The target is a putative endonuclease from Bacillaceae, or possibly one domain of it: MKDAKHYVYMLQCGDGTFYIGYTPDIERRLTMHEKGKGAKYTRGRGPFRLVYKKAFSTKKEAMQAEYMMKKMGRKEKKALVDGNI

The starting binder is a nanobody, numbered sequentially along its chain: QVQLVESGGGSVQPGGSLRLSCVVSGYTFSILLAGWFRQVPGKGLEWVSGILAKSSVQYYADSVKGRFTISQDNAKNTVYLQMNSLKPEDTAMYYCAALILDSRTNVWKVYWGKGTQVTVSS

Backbone model:
Amino acid sequence: MKDAKHYVYMLQCGDGTFYIGYTPDIERRLTMHEKGKGAKYTRGRGPFRLVYKKAFSTKKEAMQAEYMMKKMGRKEKKALVDGNI
Amino acid sequence: QVQLVESGGGSVQPGGSLRLSCVVSGYTFSILLAGWFRQVPGKGLEWVSGILAKSSVQYYADSVKGRFTISQDNAKNTVYLQMNSLKPEDTAMYYCAALILDSRTNVWKVYWGKGTQVTVSS
Repeated sequence: MKDAKHYVYMLQCGDGTFYIGYTPDIERRLTMHEKGKGAKYTRGRGPFRLVYKKAFSTKKEAMQAEYMMKKMGRKEKKALVDGNI
Repeated sequence: QVQLVESGGGSVQPGGSLRLSCVVSGYTFSILLAGWFRQVPGKGLEWVSGILAKSSVQYYADSVKGRFTISQDNAKNTVYLQMNSLKPEDTAMYYCAALILDSRTNVWKVYWGKGTQVTVSS
């Protein structure tokens, strides 16, 4: 079995806000967000656009990165997207 | 192989200042963002400040806004934390962390330093 990928991702919500999360399966996770089953924060804030993702070798490393990235406010998240997309 | 080494900690009186440095070294790498965390023994890790490597956009925890300044010198792969108007509640072990692309594995990882102690007491 290949090593599973662990992703930290960022969604742009319909209201212009950003959500950061962890998943081993980006497509399944996006589907859940679109159906209102992804997270309490994202309910009712569709449509969603995946604007950033990074792969990590372990869940622990992904969660450390997620923790560090979640401290960004909206301005910082936008700067990250504009500088790296 | 990538290493983060903090320096600049020490003891100061309340109202004093310290400047922490974090040198990032190792093989070829790209830093996405870097930051400072702190920990009082027996307490959880508290985020202090961060900086986006490419844009130099800075962000801070509410408890340090106006007193602490994060900066970087990308030519030296060094991140700084200038700490002014220090208070006893700022006493903690301070850790540098960075989200880095490891060029050997092409995978992103968070790297941590070993920490530097800051003590603020009268």

All structures and binding effects here are computed, not measured, and may be mistaken.

What happens when the binder takes lysine 54 to arginine, tyrosine 59 to leucine and valine 110 to leucine?

Result: The candidate is predicted to destabilize the complex greatly, so the starting design remains the current lead. Originally, Lys54 hydrogen-bonds to the backbone of target Gly83, Tyr59 rests on target Lys71, Met72 and Glu76, and Val110 meets target Gln64, Ala65 and Met68. The candidate has no reliable pose, and no single substitution can be blamed.

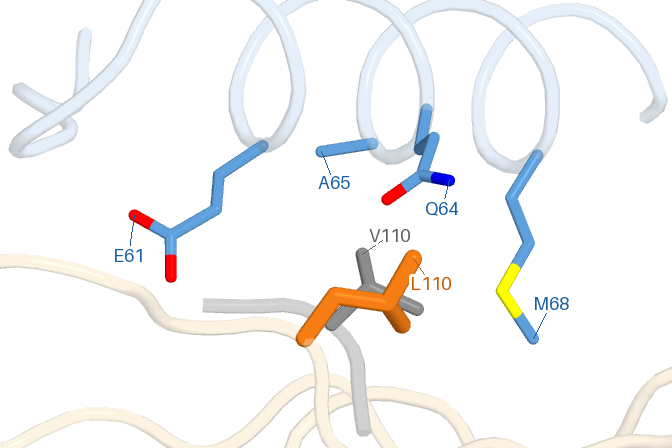
Valine 110 to leucine near target Gln64, Ala65 and Met68, with the old side chain gray, the new one orange and target residues blue. Dashes in these pictures mark polar contacts in a single prediction; the description keeps to bonds found in a majority of the models.

What about leucine 33 to phenylalanine, tyrosine 59 to alanine and alanine 98 to glycine?

Result: These substitutions are predicted to destabilize the complex and are dropped. Binder Leu33 lies against target Met68, which Ala98 only grazes. The new pose is uncertain, but alanine is presumably too short to cover the target surface beneath the Tyr59 ring.

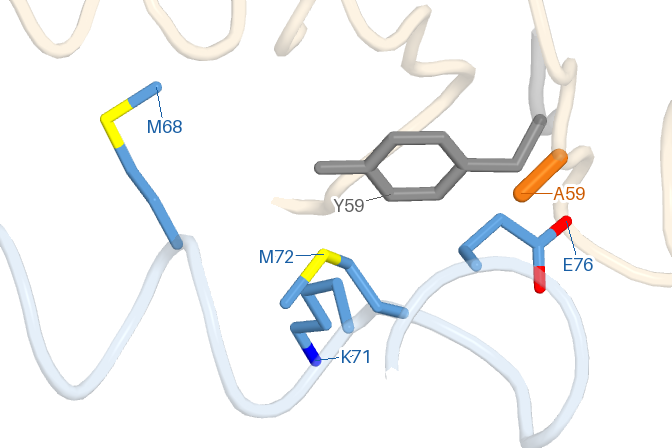
Tyrosine 59 to alanine beside target Lys71, Met72 and Glu76.

How does the binder fare with glycine 35 to serine, leucine 99 to isoleucine and lysine 109 to arginine?

Result: A large stabilization is predicted, and this becomes the current lead. In CDR3, Ile99 keeps leucine's contacts with target Phe56, Ala65 and Met69 and adds Met68. Arg109 retains the salt bridge to target Glu61 and also hydrogen-bonds to target Ser57, as its broad guanidinium group allows. The backbone of binder Val110 gains a hydrogen bond to Glu61, while Ser35, like glycine, only brushes Met68. Closer CDR3 contact is a plausible cause.

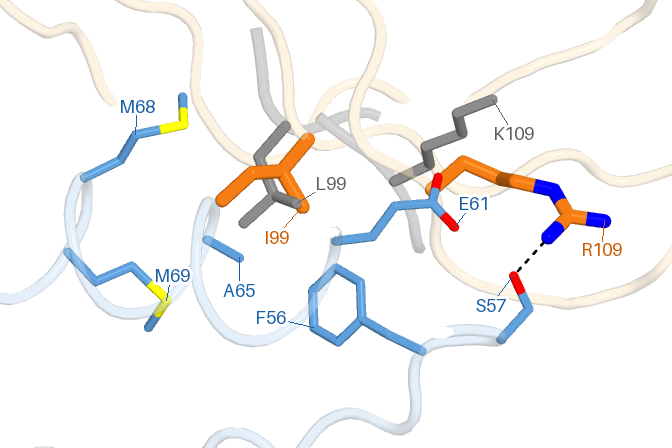
Leucine 99 to isoleucine and lysine 109 to arginine with target Phe56, Ser57, Glu61 and Met68.

What follows from serine 35 to tyrosine, lysine 54 to histidine and valine 110 to lysine?

Result: The complex is predicted to be much less stable, and the current lead stays. No dependable pose emerges. Tyrosine may crowd target Met68, and lysine may suit the snug site against target Glu61, Gln64 and Ala65 less well than valine. Histidine also replaces the binder residue bonded to target Gly83.

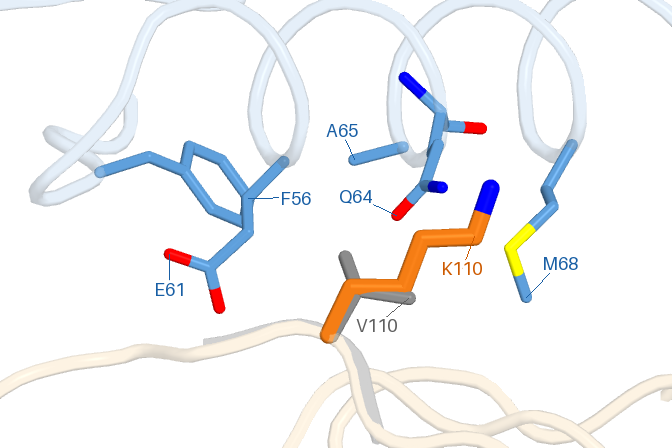
Valine 110 to lysine, overlaid on the earlier pose, near target Glu61, Gln64 and Ala65.

What comes of threonine 28 to serine, valine 57 to serine and asparagine 106 to aspartate?

Result: Predicted stability is about the same, and nothing is carried forward. Binder positions 28 and 106 make no lasting target contact before or after. Serine at 57 loosens valine's contact with target Glu76 and Ala79, which suggests that this packing matters little.

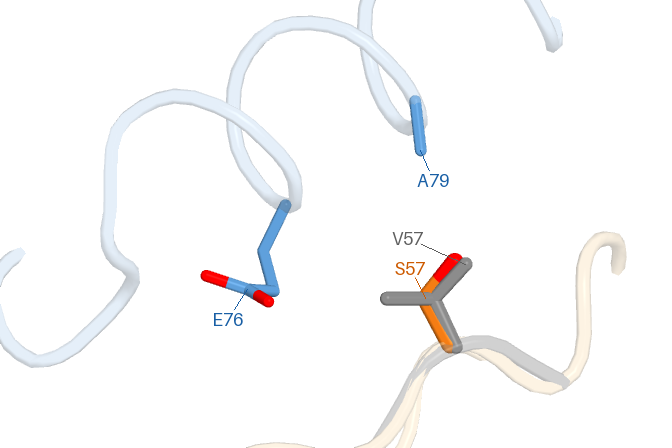
Valine 57 to serine beside target Glu76 and Ala79.

What if the binder takes serine 35 to phenylalanine, leucine 52 to asparagine and lysine 54 to arginine?

Result: This set is predicted to destabilize the complex sharply and is discarded. Binder Leu52 sits on target Met72, Ala79 and Leu80, a nonpolar patch ill suited to asparagine's amide. A ring at 35 may again crowd target Met68. Without a trustworthy pose, both explanations are tentative.

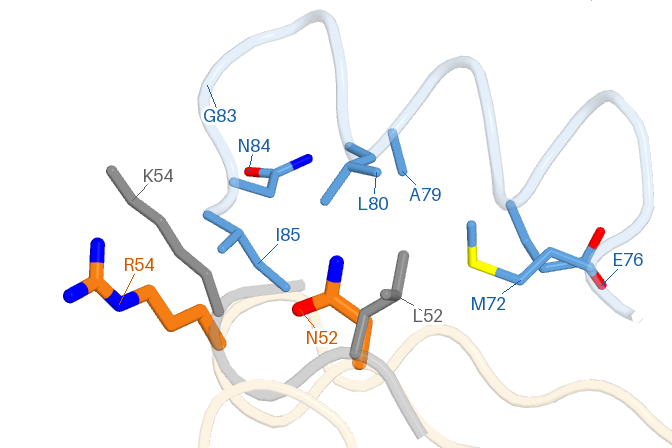
Leucine 52 to asparagine and lysine 54 to arginine near target Met72, Leu80 and Gly83.

What is the effect of serine 55 to valine, tyrosine 59 to phenylalanine and asparagine 106 to aspartate?

Result: The candidate is predicted to stabilize the complex and takes over as the current lead. In CDR2, Ser55 only skimmed target Ala79, whereas Val55 makes a hydrophobic contact with target Ile85. Phe59 gives up a hydrogen bond to the backbone of target Met68 but keeps the ring against Lys71, Met72 and Glu76. Binder Lys54 leaves target Gly83, and Asp106 has no steady partner. Nonpolar packing may outweigh the lost bonds.

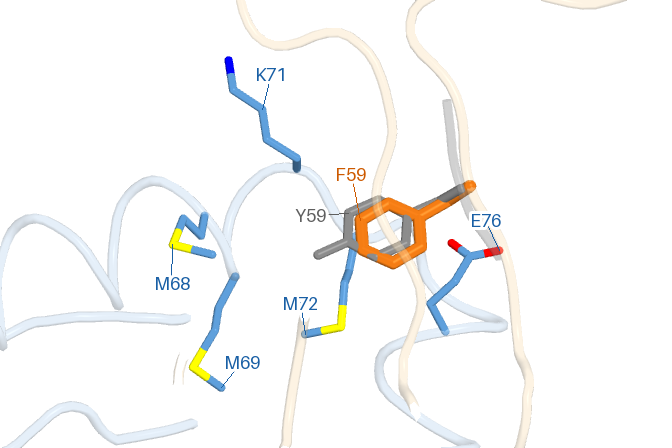
Tyrosine 59 to phenylalanine with target Met68, Lys71, Met72 and Glu76.

How about isoleucine 99 to valine, valine 107 to alanine and arginine 109 to histidine?

Result: Little change in stability is predicted, so the current lead holds. Val99 keeps target Phe56 and Ala65 but no longer reaches Met68 or Met69. Ala107 and His109 both let go of target Ser57, and His109 hydrogen-bonds to Glu61 in place of the salt bridge. Binder Ser35 and Val110 gain contact with Met68, perhaps compensating.

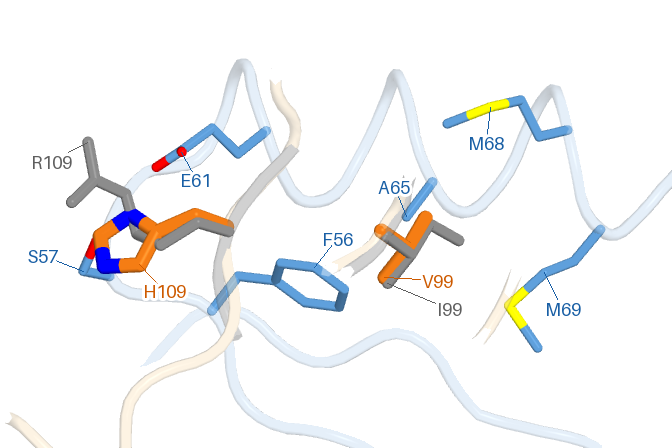
Isoleucine 99 to valine and arginine 109 to histidine with target Phe56, Glu61 and Met68.

What do lysine 54 to arginine, alanine 97 to leucine and valine 110 to alanine do?

Result: Strong destabilization is predicted, and none is kept. Ala110 preserves the backbone bond to target Glu61 but loses valine's packing against Phe56, Gln64 and Ala65. Arg54 loses lysine's contact with target Ile85. Leu97 still meets target Met68, while binder Leu33 and Ile99 lose Met69. Weaker central packing is a likely cause, though Arg54 may contribute.

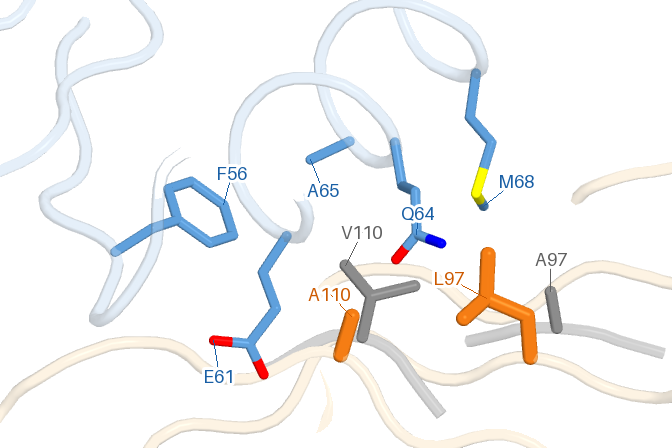
Valine 110 to alanine and alanine 97 to leucine near target Phe56, Gln64, Ala65 and Met68.

How does the complex respond to leucine 32 to serine, valine 57 to isoleucine and valine 107 to alanine?

Result: It is predicted to be about as stable as before, leaving the current lead in place. In CDR1, Ser32 keeps leucine's contact with target Ile85 and adds a hydrogen bond to its backbone. Ile57 touches target Glu76 more lightly than valine, and Ala107 loses target Ser57. These small gains and losses may cancel.

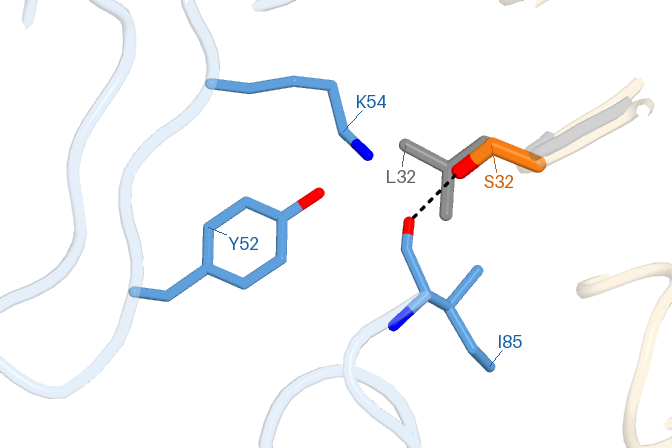
Leucine 32 to serine near target Tyr52, Lys54 and Ile85.

What happens with leucine 52 to isoleucine, glutamine 58 to threonine and arginine 104 to glycine?

Result: Together they are predicted to stabilize the complex, giving a new current lead. Ile52 covers the same target Met72, Glu76 and Leu80 as leucine. Position 58 still only grazes Glu76, position 104 has no steady contact, and some packing is lost elsewhere. The contacts do not explain the gain.

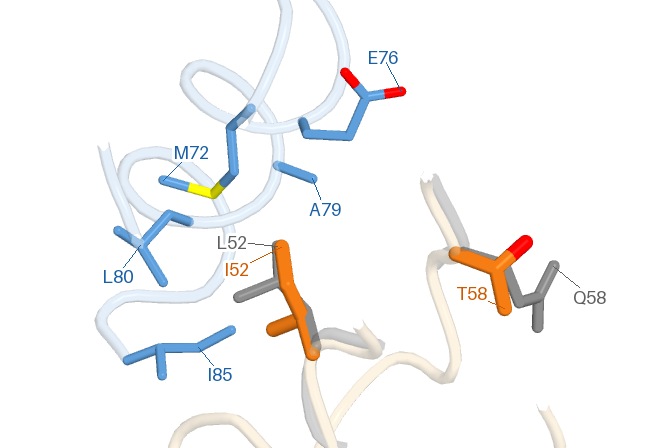
Leucine 52 to isoleucine and glutamine 58 to threonine with target Met72, Glu76 and Leu80.

What about threonine 28 to serine, lysine 54 to alanine and valine 57 to serine?

Result: The predicted effect is neutral, and the current lead is retained. Ala54 still meets target Ile85, so the binder's positive charge here seems dispensable. Ser57 of the binder eases off target Glu76, Val55 loses Ile85, and position 28 stays out of contact.

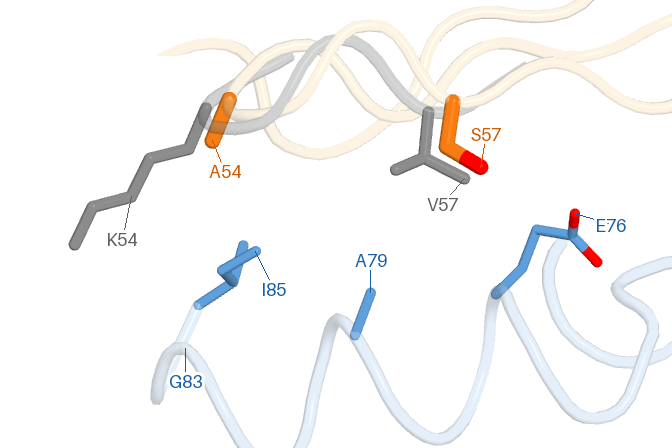
Lysine 54 to alanine and valine 57 to serine near target Glu76 and Ile85.

And lysine 54 to alanine and valine 57 to serine, combined with aspartate 102 to valine?

Result: Predicted stability hardly moves, so these are not adopted. Ala54 keeps target Ile85, and position 102 has no steady partner in either form. Binder Ser57 now hydrogen-bonds to target Glu76, apparently an even trade for valine's packing.

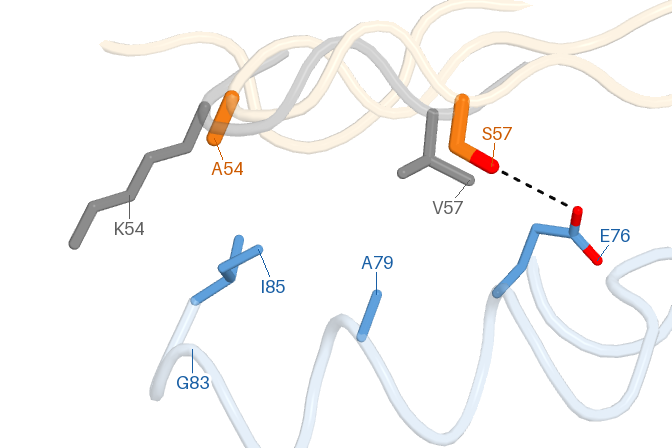
Lysine 54 to alanine and valine 57 to serine with target Glu76, Ala79 and Ile85.

What follows from isoleucine 52 to valine, tryptophan 108 to glutamate and arginine 109 to serine?

Result: The candidate is predicted to destabilize the complex and is set aside. The shorter Val52 keeps target Leu80 but loses Met72 and Glu76. Glu108 retains tryptophan's contacts with target Lys54 and Phe56 and the backbone bond to Ala55, and adds a salt bridge to that lysine. Ser109 forfeits both the bond to target Ser57 and the bridge to Glu61. The new ion pair apparently cannot offset these losses and the missing aromatic ring.

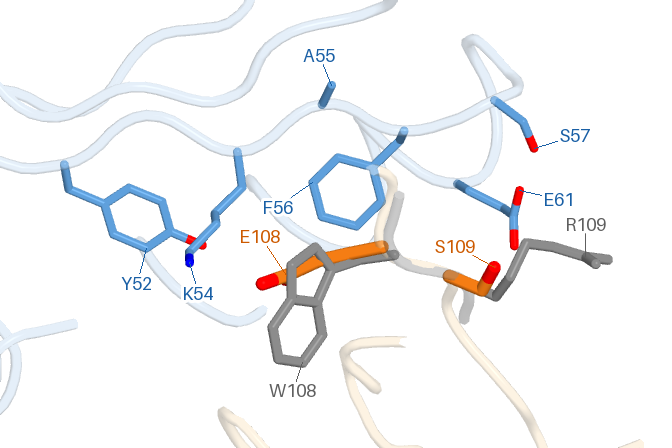
Tryptophan 108 to glutamate and arginine 109 to serine with target Lys54, Phe56, Ser57 and Glu61.

How do serine 30 to threonine, alanine 53 to proline and valine 57 to serine fare?

Result: They are predicted to leave stability much as it is, and are not kept. Binder positions 30 and 53 have no lasting target contact either way. Serine at 57 again swaps packing for a hydrogen bond to target Glu76.

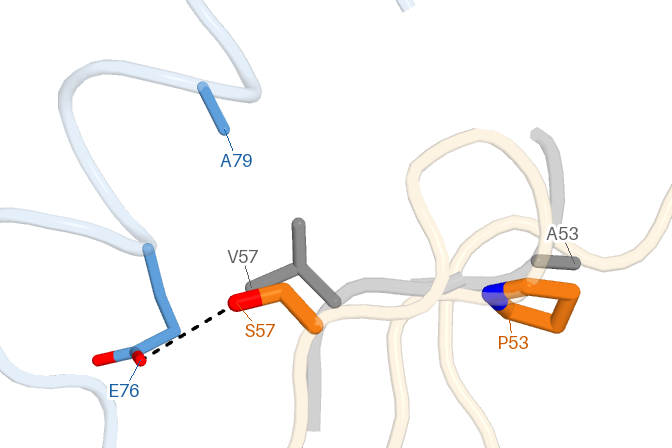
Valine 57 to serine and alanine 53 to proline near target Glu76 and Ala79.

What comes of phenylalanine 29 to isoleucine, alanine 53 to proline and lysine 54 to alanine?

Result: No clear shift in stability is predicted, and the current lead stands. Binder positions 29 and 53 stay off the interface, while Ala54 holds target Ile85. Binder Ile52 loses target Met72 and Glu76, perhaps balanced by Ala97 regaining Met68 and Val110 regaining Ala65.

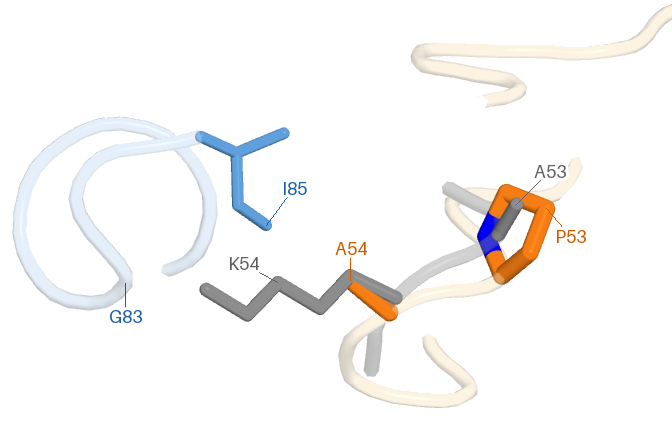
Lysine 54 to alanine and alanine 53 to proline near target Gly83 and Ile85.

What is the effect of alanine 34 to isoleucine, serine 56 to glycine and valine 57 to serine?

Result: The complex is predicted to be similarly stable, so the current lead is unchanged. Binder positions 34 and 56 lack steady contacts before and after, and serine at 57 only brushes target Glu76. Binder Lys54 and Val55 both lose target Ile85, suggesting that this edge is forgiving.

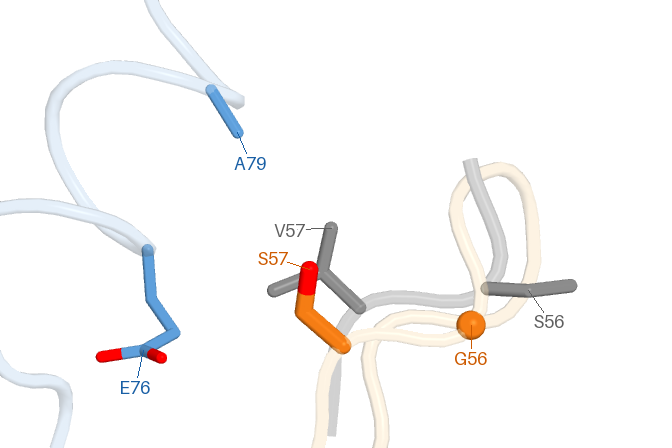
Valine 57 to serine and serine 56 to glycine near target Glu76 and Ala79.

The best design overall carries Ser35, Ile52, Val55, Thr58, Phe59, Ile99, Gly104, Asp106 and Arg109, and is predicted to form a far more stable complex than the starting design: QVQLVESGGGSVQPGGSLRLSCVVSGYTFSILLASWFRQVPGKGLEWVSGIIAKVSVTFYADSVKGRFTISQDNAKNTVYLQMNSLKPEDTAMYYCAAIILDSGTDVWRVYWGKGTQVTVSS

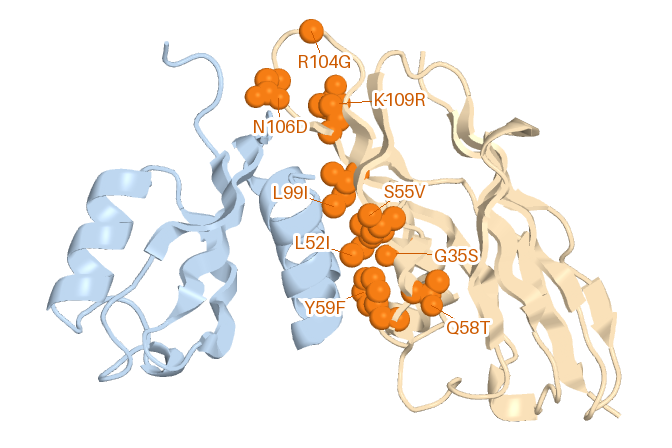
The final complex, with the target pale blue, the binder pale orange and side chains that differ from the start as orange spheres.

The predictions favor a binder that covers this target's nonpolar surface with closely fitting side chains. Binder Leu33, Phe37, Ile99 and Val110 gather around target Met68, with the last two also meeting Phe56. Isoleucine at 52 covers target Met72 and Leu80, while aromatic rings at 47 and 59 lie against Lys71. Along CDR3, Trp108 rests on target Lys54 and Phe56 and pairs its backbone with Ala55. Position 109 favors a hydrogen-bond donor that reaches target Glu61, such as arginine.

The predictions disfavor candidates with a ring at binder position 35, asparagine or valine at 52, arginine or histidine at 54, a small or aliphatic residue at 59, glutamate at 108 with serine at 109, or leucine, lysine or alanine at 110. Each came with other substitutions, so individual blame is uncertain. Position 57 tolerates serine or isoleucine, and 54 tolerates alanine.